Scientist: The target is the Pasteurellaceae sulfur relay protein TusB/DsrH: MLYTLSKAQYDLNELTPILAQITENDALVLWQDGVLLAVKYPQLFTKISHLFILTNDIEARGLSPLFKSITLTEFVKITETFYPQVAL

The starting binder is a nanobody: EVQLVESGGGLVQPGGSLRLSCAASGFTIKKTWDIGWVRRAPGKGEELVARILPLLDRTSYADSVKGRFTISADISKNTAYLQMNSLRVEDTAVYYCARLPSNPYDDSIDADYWGQGTLVTVSS

The predicted pose of the binder on its target:
Amino acid sequence: MLYTLSKAQYDLNELTPILAQITENDALVLWQDGVLLAVKYPQLFTKISHLFILTNDIEARGLSPLFKSITLTEFVKITETFYPQVAL
Amino acid sequence: EVQLVESGGGLVQPGGSLRLSCAASGFTIKKTWDIGWVRRAPGKGEELVARILPLLDRTSYADSVKGRFTISADISKNTAYLQMNSLRVEDTAVYYCARLPSNPYDDSIDADYWGQGTLVTVSS
């Protein structure tokens, strides 16, 4: 399954249990404003085996790369491997 | 169930070449796992020398081996390779294949499965 986070703010009490359900057969992509979560709450993501962050969205916000980032073309490859998609 | 089996180690002269193999079973290397080669020499800590994410065709290398070593994967054989060229005496170590998360939070070697190791000796 592919999980995506696109917003800068989530209710952490609701988000944390959902992230705990992510397995090694799943992936998580942070994109759009969701890339800010990696800066604000990096500890939320330390246990996720397959975490990816979209380069265009990091660069558009003037952020320093904190994690390995991916291009849009690479994001397409991830959607071909992990499905269905669940936008959180 | 997950196993990593290294092969291809041996004795070689300085300037020589070796190719190490890491046959994986119990998982498919095409999925998002990174495969890495870690070496341990006597009196030294562990060094991650090369890393590949086969899904995205991404590789990275330690500065000590950059330009001399090449990591690759053959998805059809579920096998990763380390081509070691221009070998030096300081490359002498036990080389381990390891399975790594695709995007670790830090630079630590956070492997969940390790092979048994294969010895590489570079000596005149």
């Amino acid at each position: 399954m592919l999980y995506t986070l696109s917003k800068a703010q989530y209710d952490l009490n609701e988000l944390t249990p959902i992230l705990a359900q992510i397995t090694e057969n799943d992936a998580l992509v942070l994109w759009q404003d969701g890339v800010l979560l990696a800066v604000k709450y990096p500890q939320l993501f330390t246990k996720i085996s397959h975490l990816f962050i979209l380069t265009n969205d990091i660069e558009a916000r003037g952020l320093s790369p904190l994690f390995k980032s991916i291009t849009l073309t690479e994001f397409v490859k991830i959607t071909e491997t992990f499905y269905p998609q669940v936008a959180l | 169930e997950v196993q990593l089996v290294e092969s291809g180690g041996g004795l070689v002269q300085p300037g020589g070449s070796l190719r190490l193999s890491c046959a994986a079973s119990g998982f498919t290397i095409k999925k998002t796992w990174d495969i890495g080669w870690v070496r341990r020499a006597p009196g030294k800590g562990e060094e991650l020398v090369a890393r590949i994410l086969p899904l995205l065709d991404r590789t990275s290398y330690a500065d000590s081996v950059k330009g001399r070593f090449t990591i690759s994967a053959d998805i059809s054989k579920n096998t990763a390779y380390l081509q070691m060229n221009s070998l030096r005496v300081e490359d002498t170590a036990v080389y381990y294949c390891a399975r790594l998360p695709s995007n670790p939070y830090d630079d630590s070697i956070d492997a969940d499965y390790w092979g048994q190791g294969t010895l590489v000796t570079v000596s005149s």

Where does it sit?

Colleague: Its CDR1 lies by target H50, CDR2 meets the helix carrying E74, K77 and T81, and CDR3 reaches S49 to F52, F67 and K68. Numbering is sequential along each chain, not an antibody scheme. Every structure and binding outcome here is predicted, with nothing measured.

Scientist: Take R58A+S102Q. Binder R58 salt-bridges target E74 and hydrogen-bonds to the S69 backbone, while binder S102 bonds to S49 and H50 and touches F52.

Colleague: Computed binding goes down, so the start remains the incumbent, our best design so far. No reliable pose emerges. Alanine cannot replace arginine's polar contacts, which may contribute.

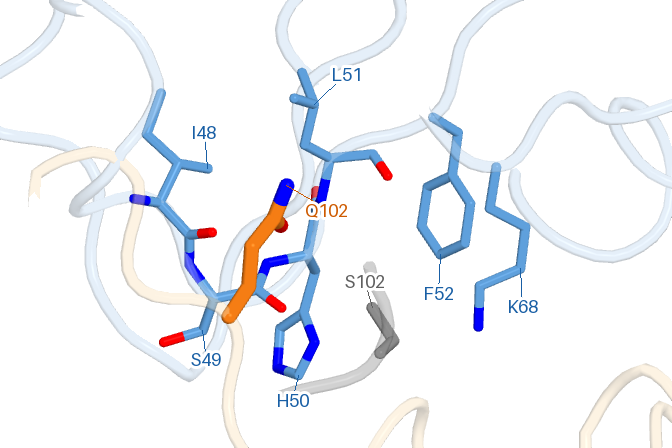
S102Q overlaid on the earlier pose near target S49, H50 and F52, with the old side chain gray, the new orange and the target blue. These views use one predicted model apiece and draw its polar contacts as dashes; only those that persist from model to model count as bonds in the text.

Scientist: What about T32S+Y105D? Binder T32 contacts target H50, F52 and F82, and Y105 rests against target P42 and F67.

Colleague: Predicted binding is about level, and the incumbent stays. S32 keeps target H50 and F52 but loses F82, while D105 finds no steady partner. The tyrosine's packing seems dispensable here.

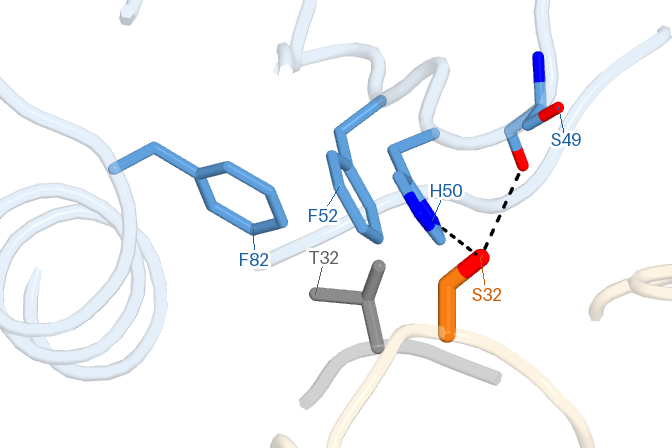
T32S beside target H50, F52 and F82.

Scientist: And S102K+N103L? Next to S102 and its bonds to target S49 and H50, binder N103 touches L51 and bonds to the K68 backbone.

Colleague: That variant is less likely to bind, by the model, and its placement is uncertain. Lysine may be too long, and leucine's side chain cannot hydrogen-bond.

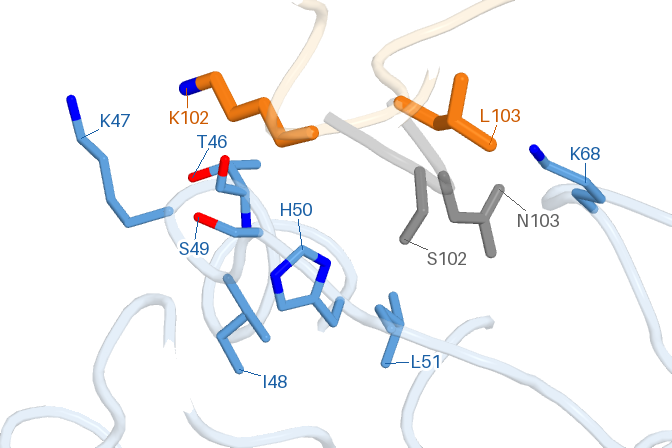
S102K+N103L overlaid on the earlier pose near target S49, H50 and K68.

Scientist: Suppose we use N103L+Y105I, changing the residues against target L51, K68, P42 and F67.

Colleague: This is expected to reduce affinity, again without a dependable pose. Suspicion falls on the shared N103L, though it is never tested alone.

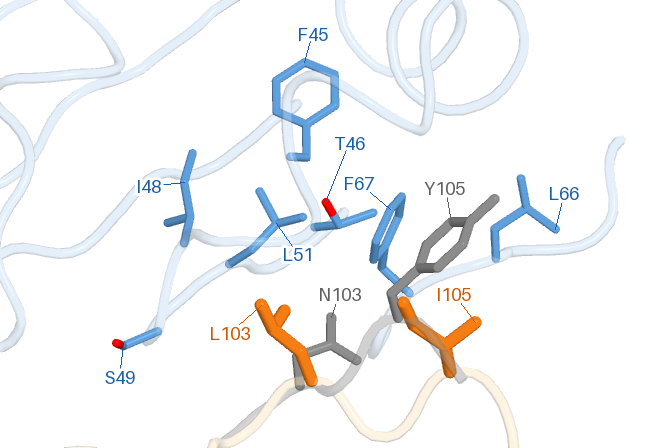
N103L+Y105I near target T46, L51 and F67.

Scientist: How does L56N+Y105M fare? Binder L56 lies against target E74 and K77, and Y105 against P42 and F67.

Colleague: Computed binding goes down sharply. The model cannot place the binder confidently, so lost nonpolar packing against the helix is only a guess.

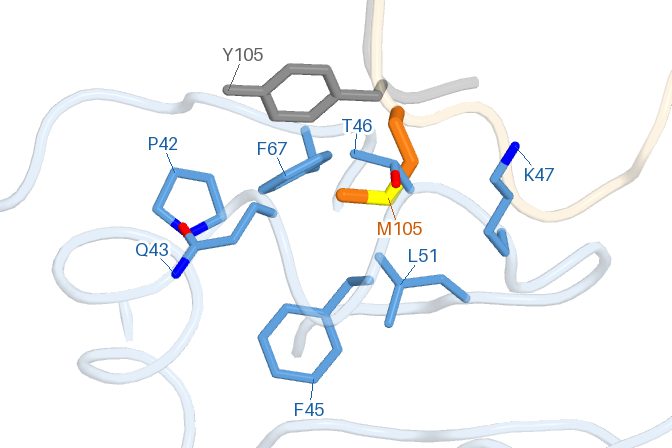
Y105M overlaid on the earlier pose near target P42 and F67.

Scientist: Consider P104G+Y105P. Binder P104 only grazes target F67, which Y105 contacts along with P42.

Colleague: Computed binding goes up greatly, making this the incumbent. The G104 backbone hydrogen-bonds to target K68, P105 sits on L66 and F67, and binder L53 gains contact with K68. Proline restricts the backbone, so moving it probably lets the loop fit better.

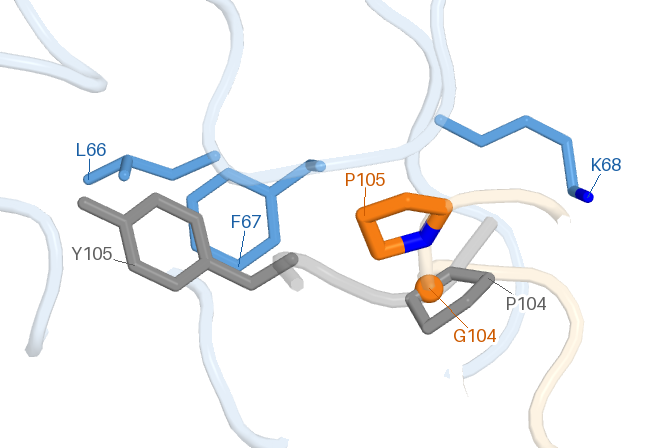
P104G+Y105P by target L66, F67 and K68, with the old binder overlaid on the new pose.

Scientist: From there, L53E+R58Y? Binder L53 touches target K68, and R58 holds E74 and the S69 backbone.

Colleague: The pair is expected to reduce affinity greatly. E53 forms a salt bridge with target K68, but binder D34 loses its own, and Y58 has no stable contact. The new bridge apparently cannot repay those losses.

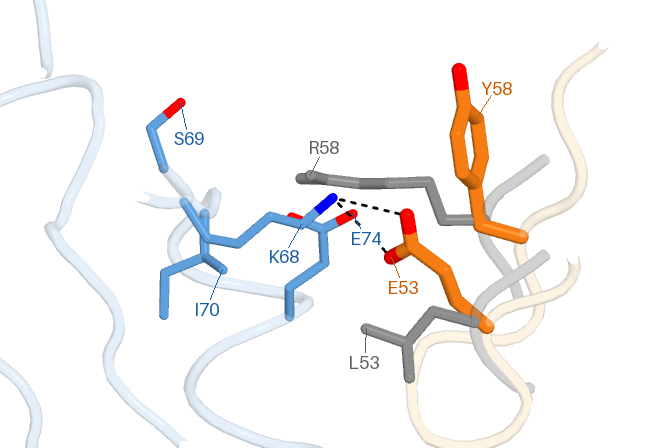
L53E+R58Y near target K68, S69 and E74.

Scientist: What of R51F+L55P? Binder R51 is near the similarly charged target K68, and L55 leans on T81.

Colleague: By the model, it is far less likely to bind. F51 removes the charge opposition but contacts nothing steadily, and P55 merely brushes target K77 and T81. Proline may distort CDR2, or R51 may support the binder's own structure.

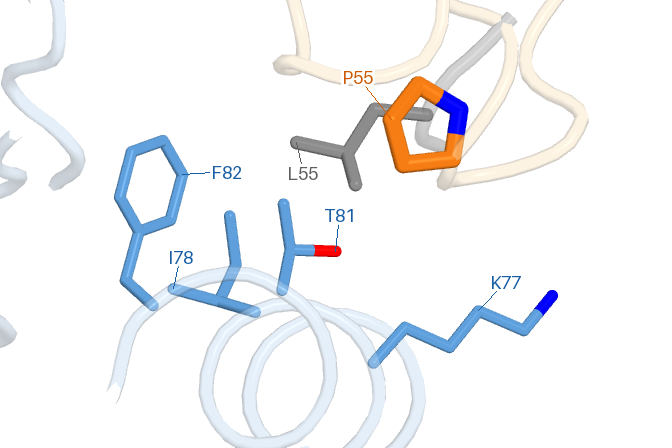
L55P beside target K77, I78 and T81.

Scientist: The next step is W33T+L55F. Binder W33 now only skims target E24 and H50, while L55 meets T81.

Colleague: Computed binding goes up, and both edits join the incumbent. T33 makes no lasting contact, while F55 spreads across target I78, T81 and F82. A ring plausibly suits that largely nonpolar patch, but either edit could be responsible.

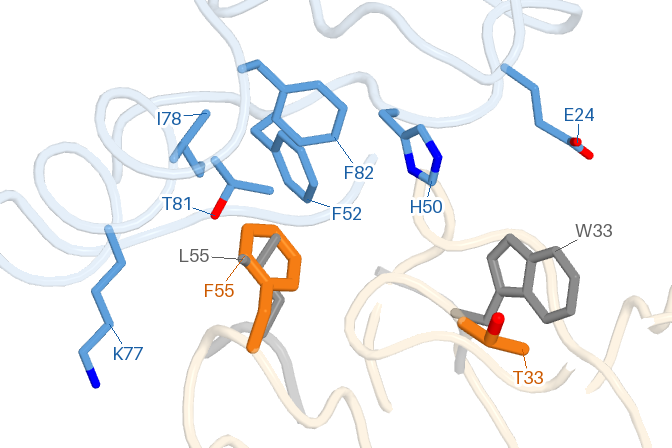
W33T+L55F with target E24, H50, I78, T81 and F82.

Scientist: And D34E+S102H? Binder D34 salt-bridges target K68, and S102 hydrogen-bonds to H50 and the S49 backbone.

Colleague: These are expected to reduce affinity. E34 keeps the bridge, and H102 keeps the S49 bond but now just packs against H50. Binder N103 loses its backbone bond to S49, suggesting that added bulk shifts the loop.

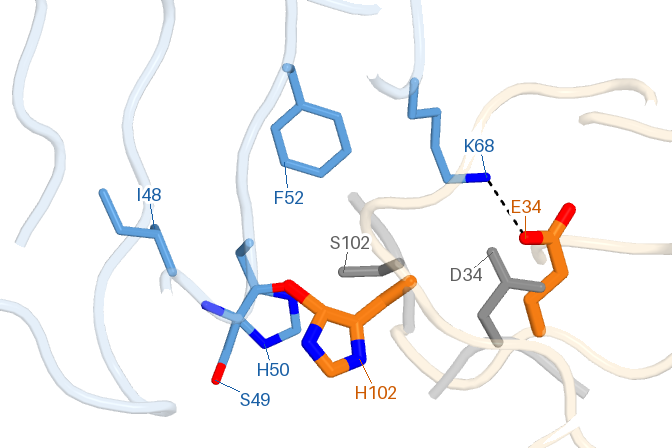
D34E+S102H near target S49, H50 and K68.

Scientist: What happens with R58P+D106N? Binder R58 engages target K68, S69 and E74, and D106 salt-bridges K68.

Colleague: Computed binding drops a long way. P58 still touches target E74 and N106 bonds to S69, but both salt bridges vanish, as do binder L56's contacts with K77. Neutral contacts seem poor substitutes for these charge pairs.

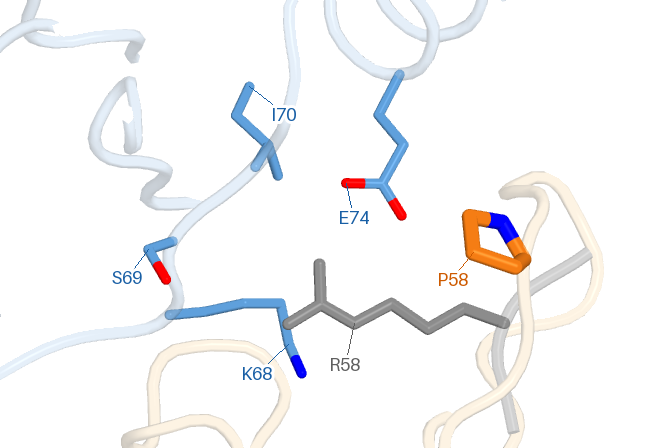
R58P beside target K68, S69 and E74.

Scientist: Then S102T+G104Q? Binder S102 bonds to target S49 and H50, and the G104 backbone to K68.

Colleague: This is expected to enhance affinity and becomes the incumbent. T102 trades those hydrogen bonds for packing against target H50 and F52, Q104 keeps the backbone bond, and binder T32 gains packing on H50. Threonine's extra methyl may improve the fit, though its effect isn't isolated.

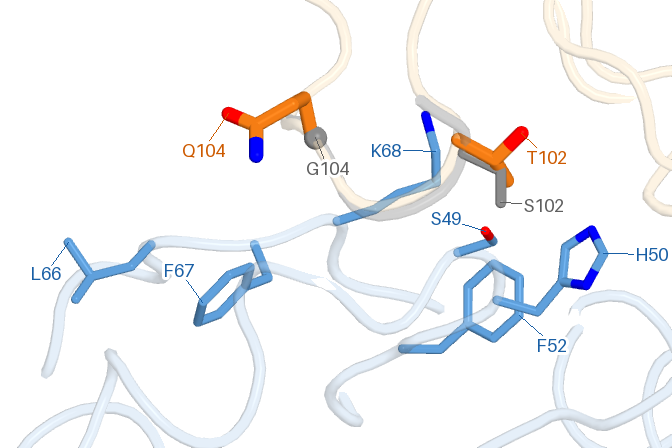
S102T+G104Q near target H50, F52 and K68.

Scientist: How about F55L+Q104L? Binder F55 covers target F52, I78, T81 and F82, and Q104 bonds to K68.

Colleague: Computed binding hardly moves, so the incumbent keeps F55 and Q104. L55 retains all but I78, and L104 preserves the backbone bond, which probably explains that position's tolerance. This also cautions against crediting the earlier gain to phenylalanine alone.

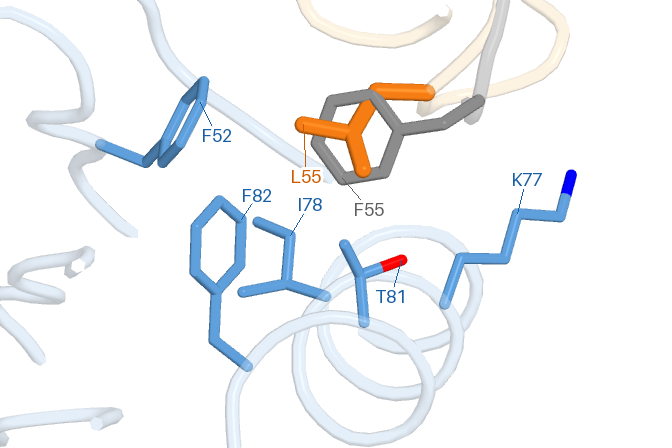
F55L among target F52, I78, T81 and F82.

Scientist: Take R58Y+N103E. Binder R58 holds target S69 and E74, while N103 touches L51 and bonds to the backbones of T46, I48, S49 and K68.

Colleague: Binding becomes much less likely, by the model, with no trustworthy pose. Tyrosine lacks arginine's charge, and glutamate lacks asparagine's hydrogen-donating amide, so both could hurt.

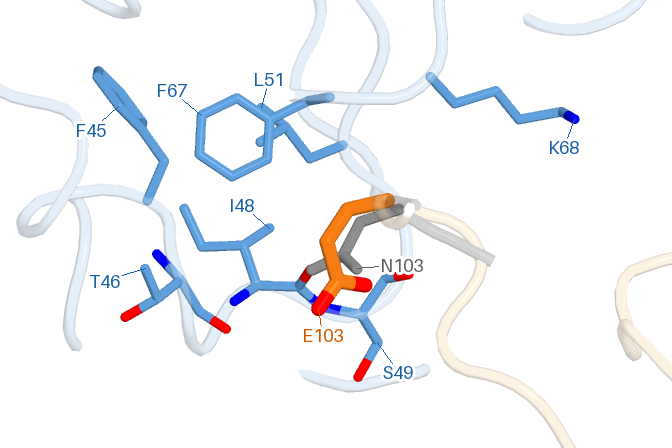
N103E near target T46, I48, S49 and K68.

Scientist: And T32A+F55Y? Binder T32 rests on target H50 and F82, and F55 on F52, I78, T81 and F82.

Colleague: Computed binding goes down steeply. A32 scarcely reaches target H50, binder T102 loses H50 too, and Y55 gives up F52. Thinner packing around H50 or a hydroxyl in a nonpolar patch could explain it.

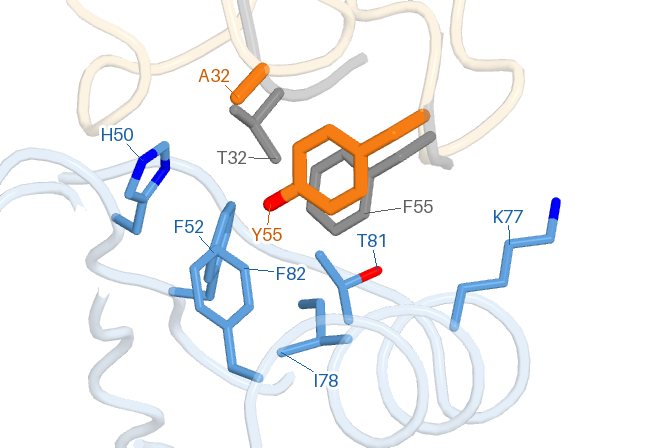
T32A+F55Y with target H50, F52, I78 and F82.

Scientist: What about T102S+N103Y? Binder T102 lies against target H50 and F52, and N103 makes its network of bonds to the target backbone.

Colleague: A large reduction in affinity is expected. S102 recovers its bonds to target S49 and H50. Y103 lies against S49, L51 and F67 but keeps only the K68 bond. Since serine served in earlier incumbents, the broken network is the likelier cause.

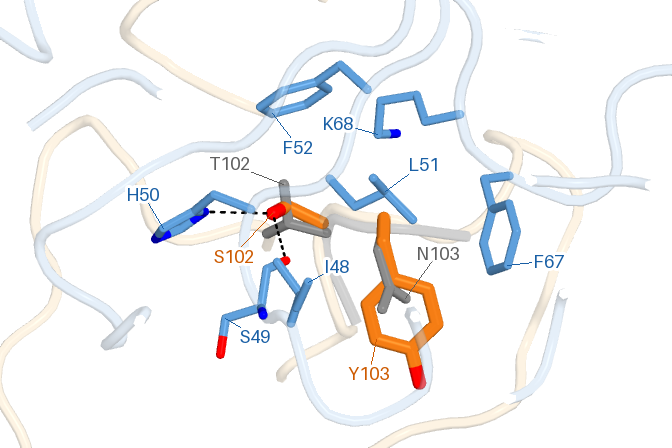
T102S+N103Y near target S49, H50, L51 and F67.

Scientist: And R51N+N103I? Binder R51 neighbors target K68, and N103 bonds to T46, I48, S49 and K68.

Colleague: The model makes this far less likely to bind. N51 has no steady partner, and I103 touches target T46 and F67 without hydrogen bonds. Packing again seems unable to replace the amide, though losing R51 may also matter.

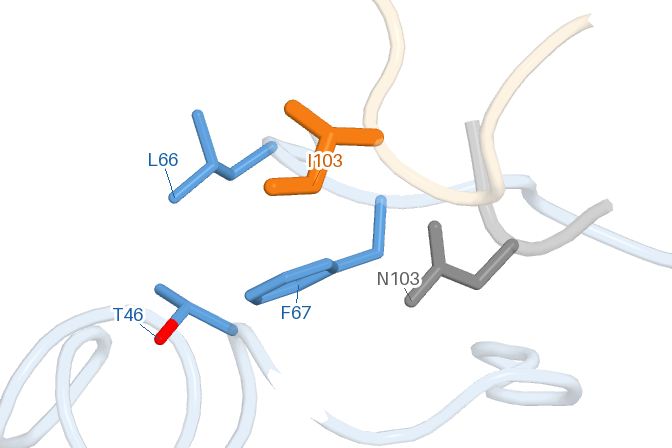
N103I by target T46, L66 and F67, with the old binder overlaid on the new pose.

Scientist: Which design ranks best overall?

Colleague: The incumbent carrying W33T+L55F+S102T+P104Q+Y105P relative to the start. Its computed binding is far higher, and its interface is confidently predicted. Its sequence is: EVQLVESGGGLVQPGGSLRLSCAASGFTIKKTTDIGWVRRAPGKGEELVARILPFLDRTSYADSVKGRFTISADISKNTAYLQMNSLRVEDTAVYYCARLPTNQPDDSIDADYWGQGTLVTVSS

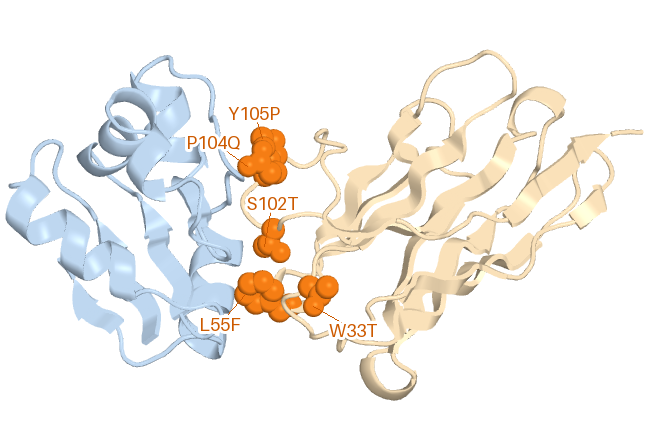
The final complex, with the target pale blue, the binder pale orange and side chains differing from the start as orange spheres.

Scientist: So what does this target want from a binder?

Colleague: The edits come in pairs, so individual preferences are inferences. The predictions favor asparagine at binder 103 to hydrogen-bond with the target backbone, and complementary charges: binder R58 against target E74, D34 and D106 against K68, and D57 against K77. They favor compact threonines at binder 32 and 102 around target H50, phenylalanine or leucine at 55, and leucine at 56 along the helix. Proline at binder 105 suits target L66 and F67, preceded by a residue whose backbone can bond to K68. They disfavor replacing binder N103, R58 or R51, putting bulky residues at 102, and the pairs that place proline or tyrosine at 55.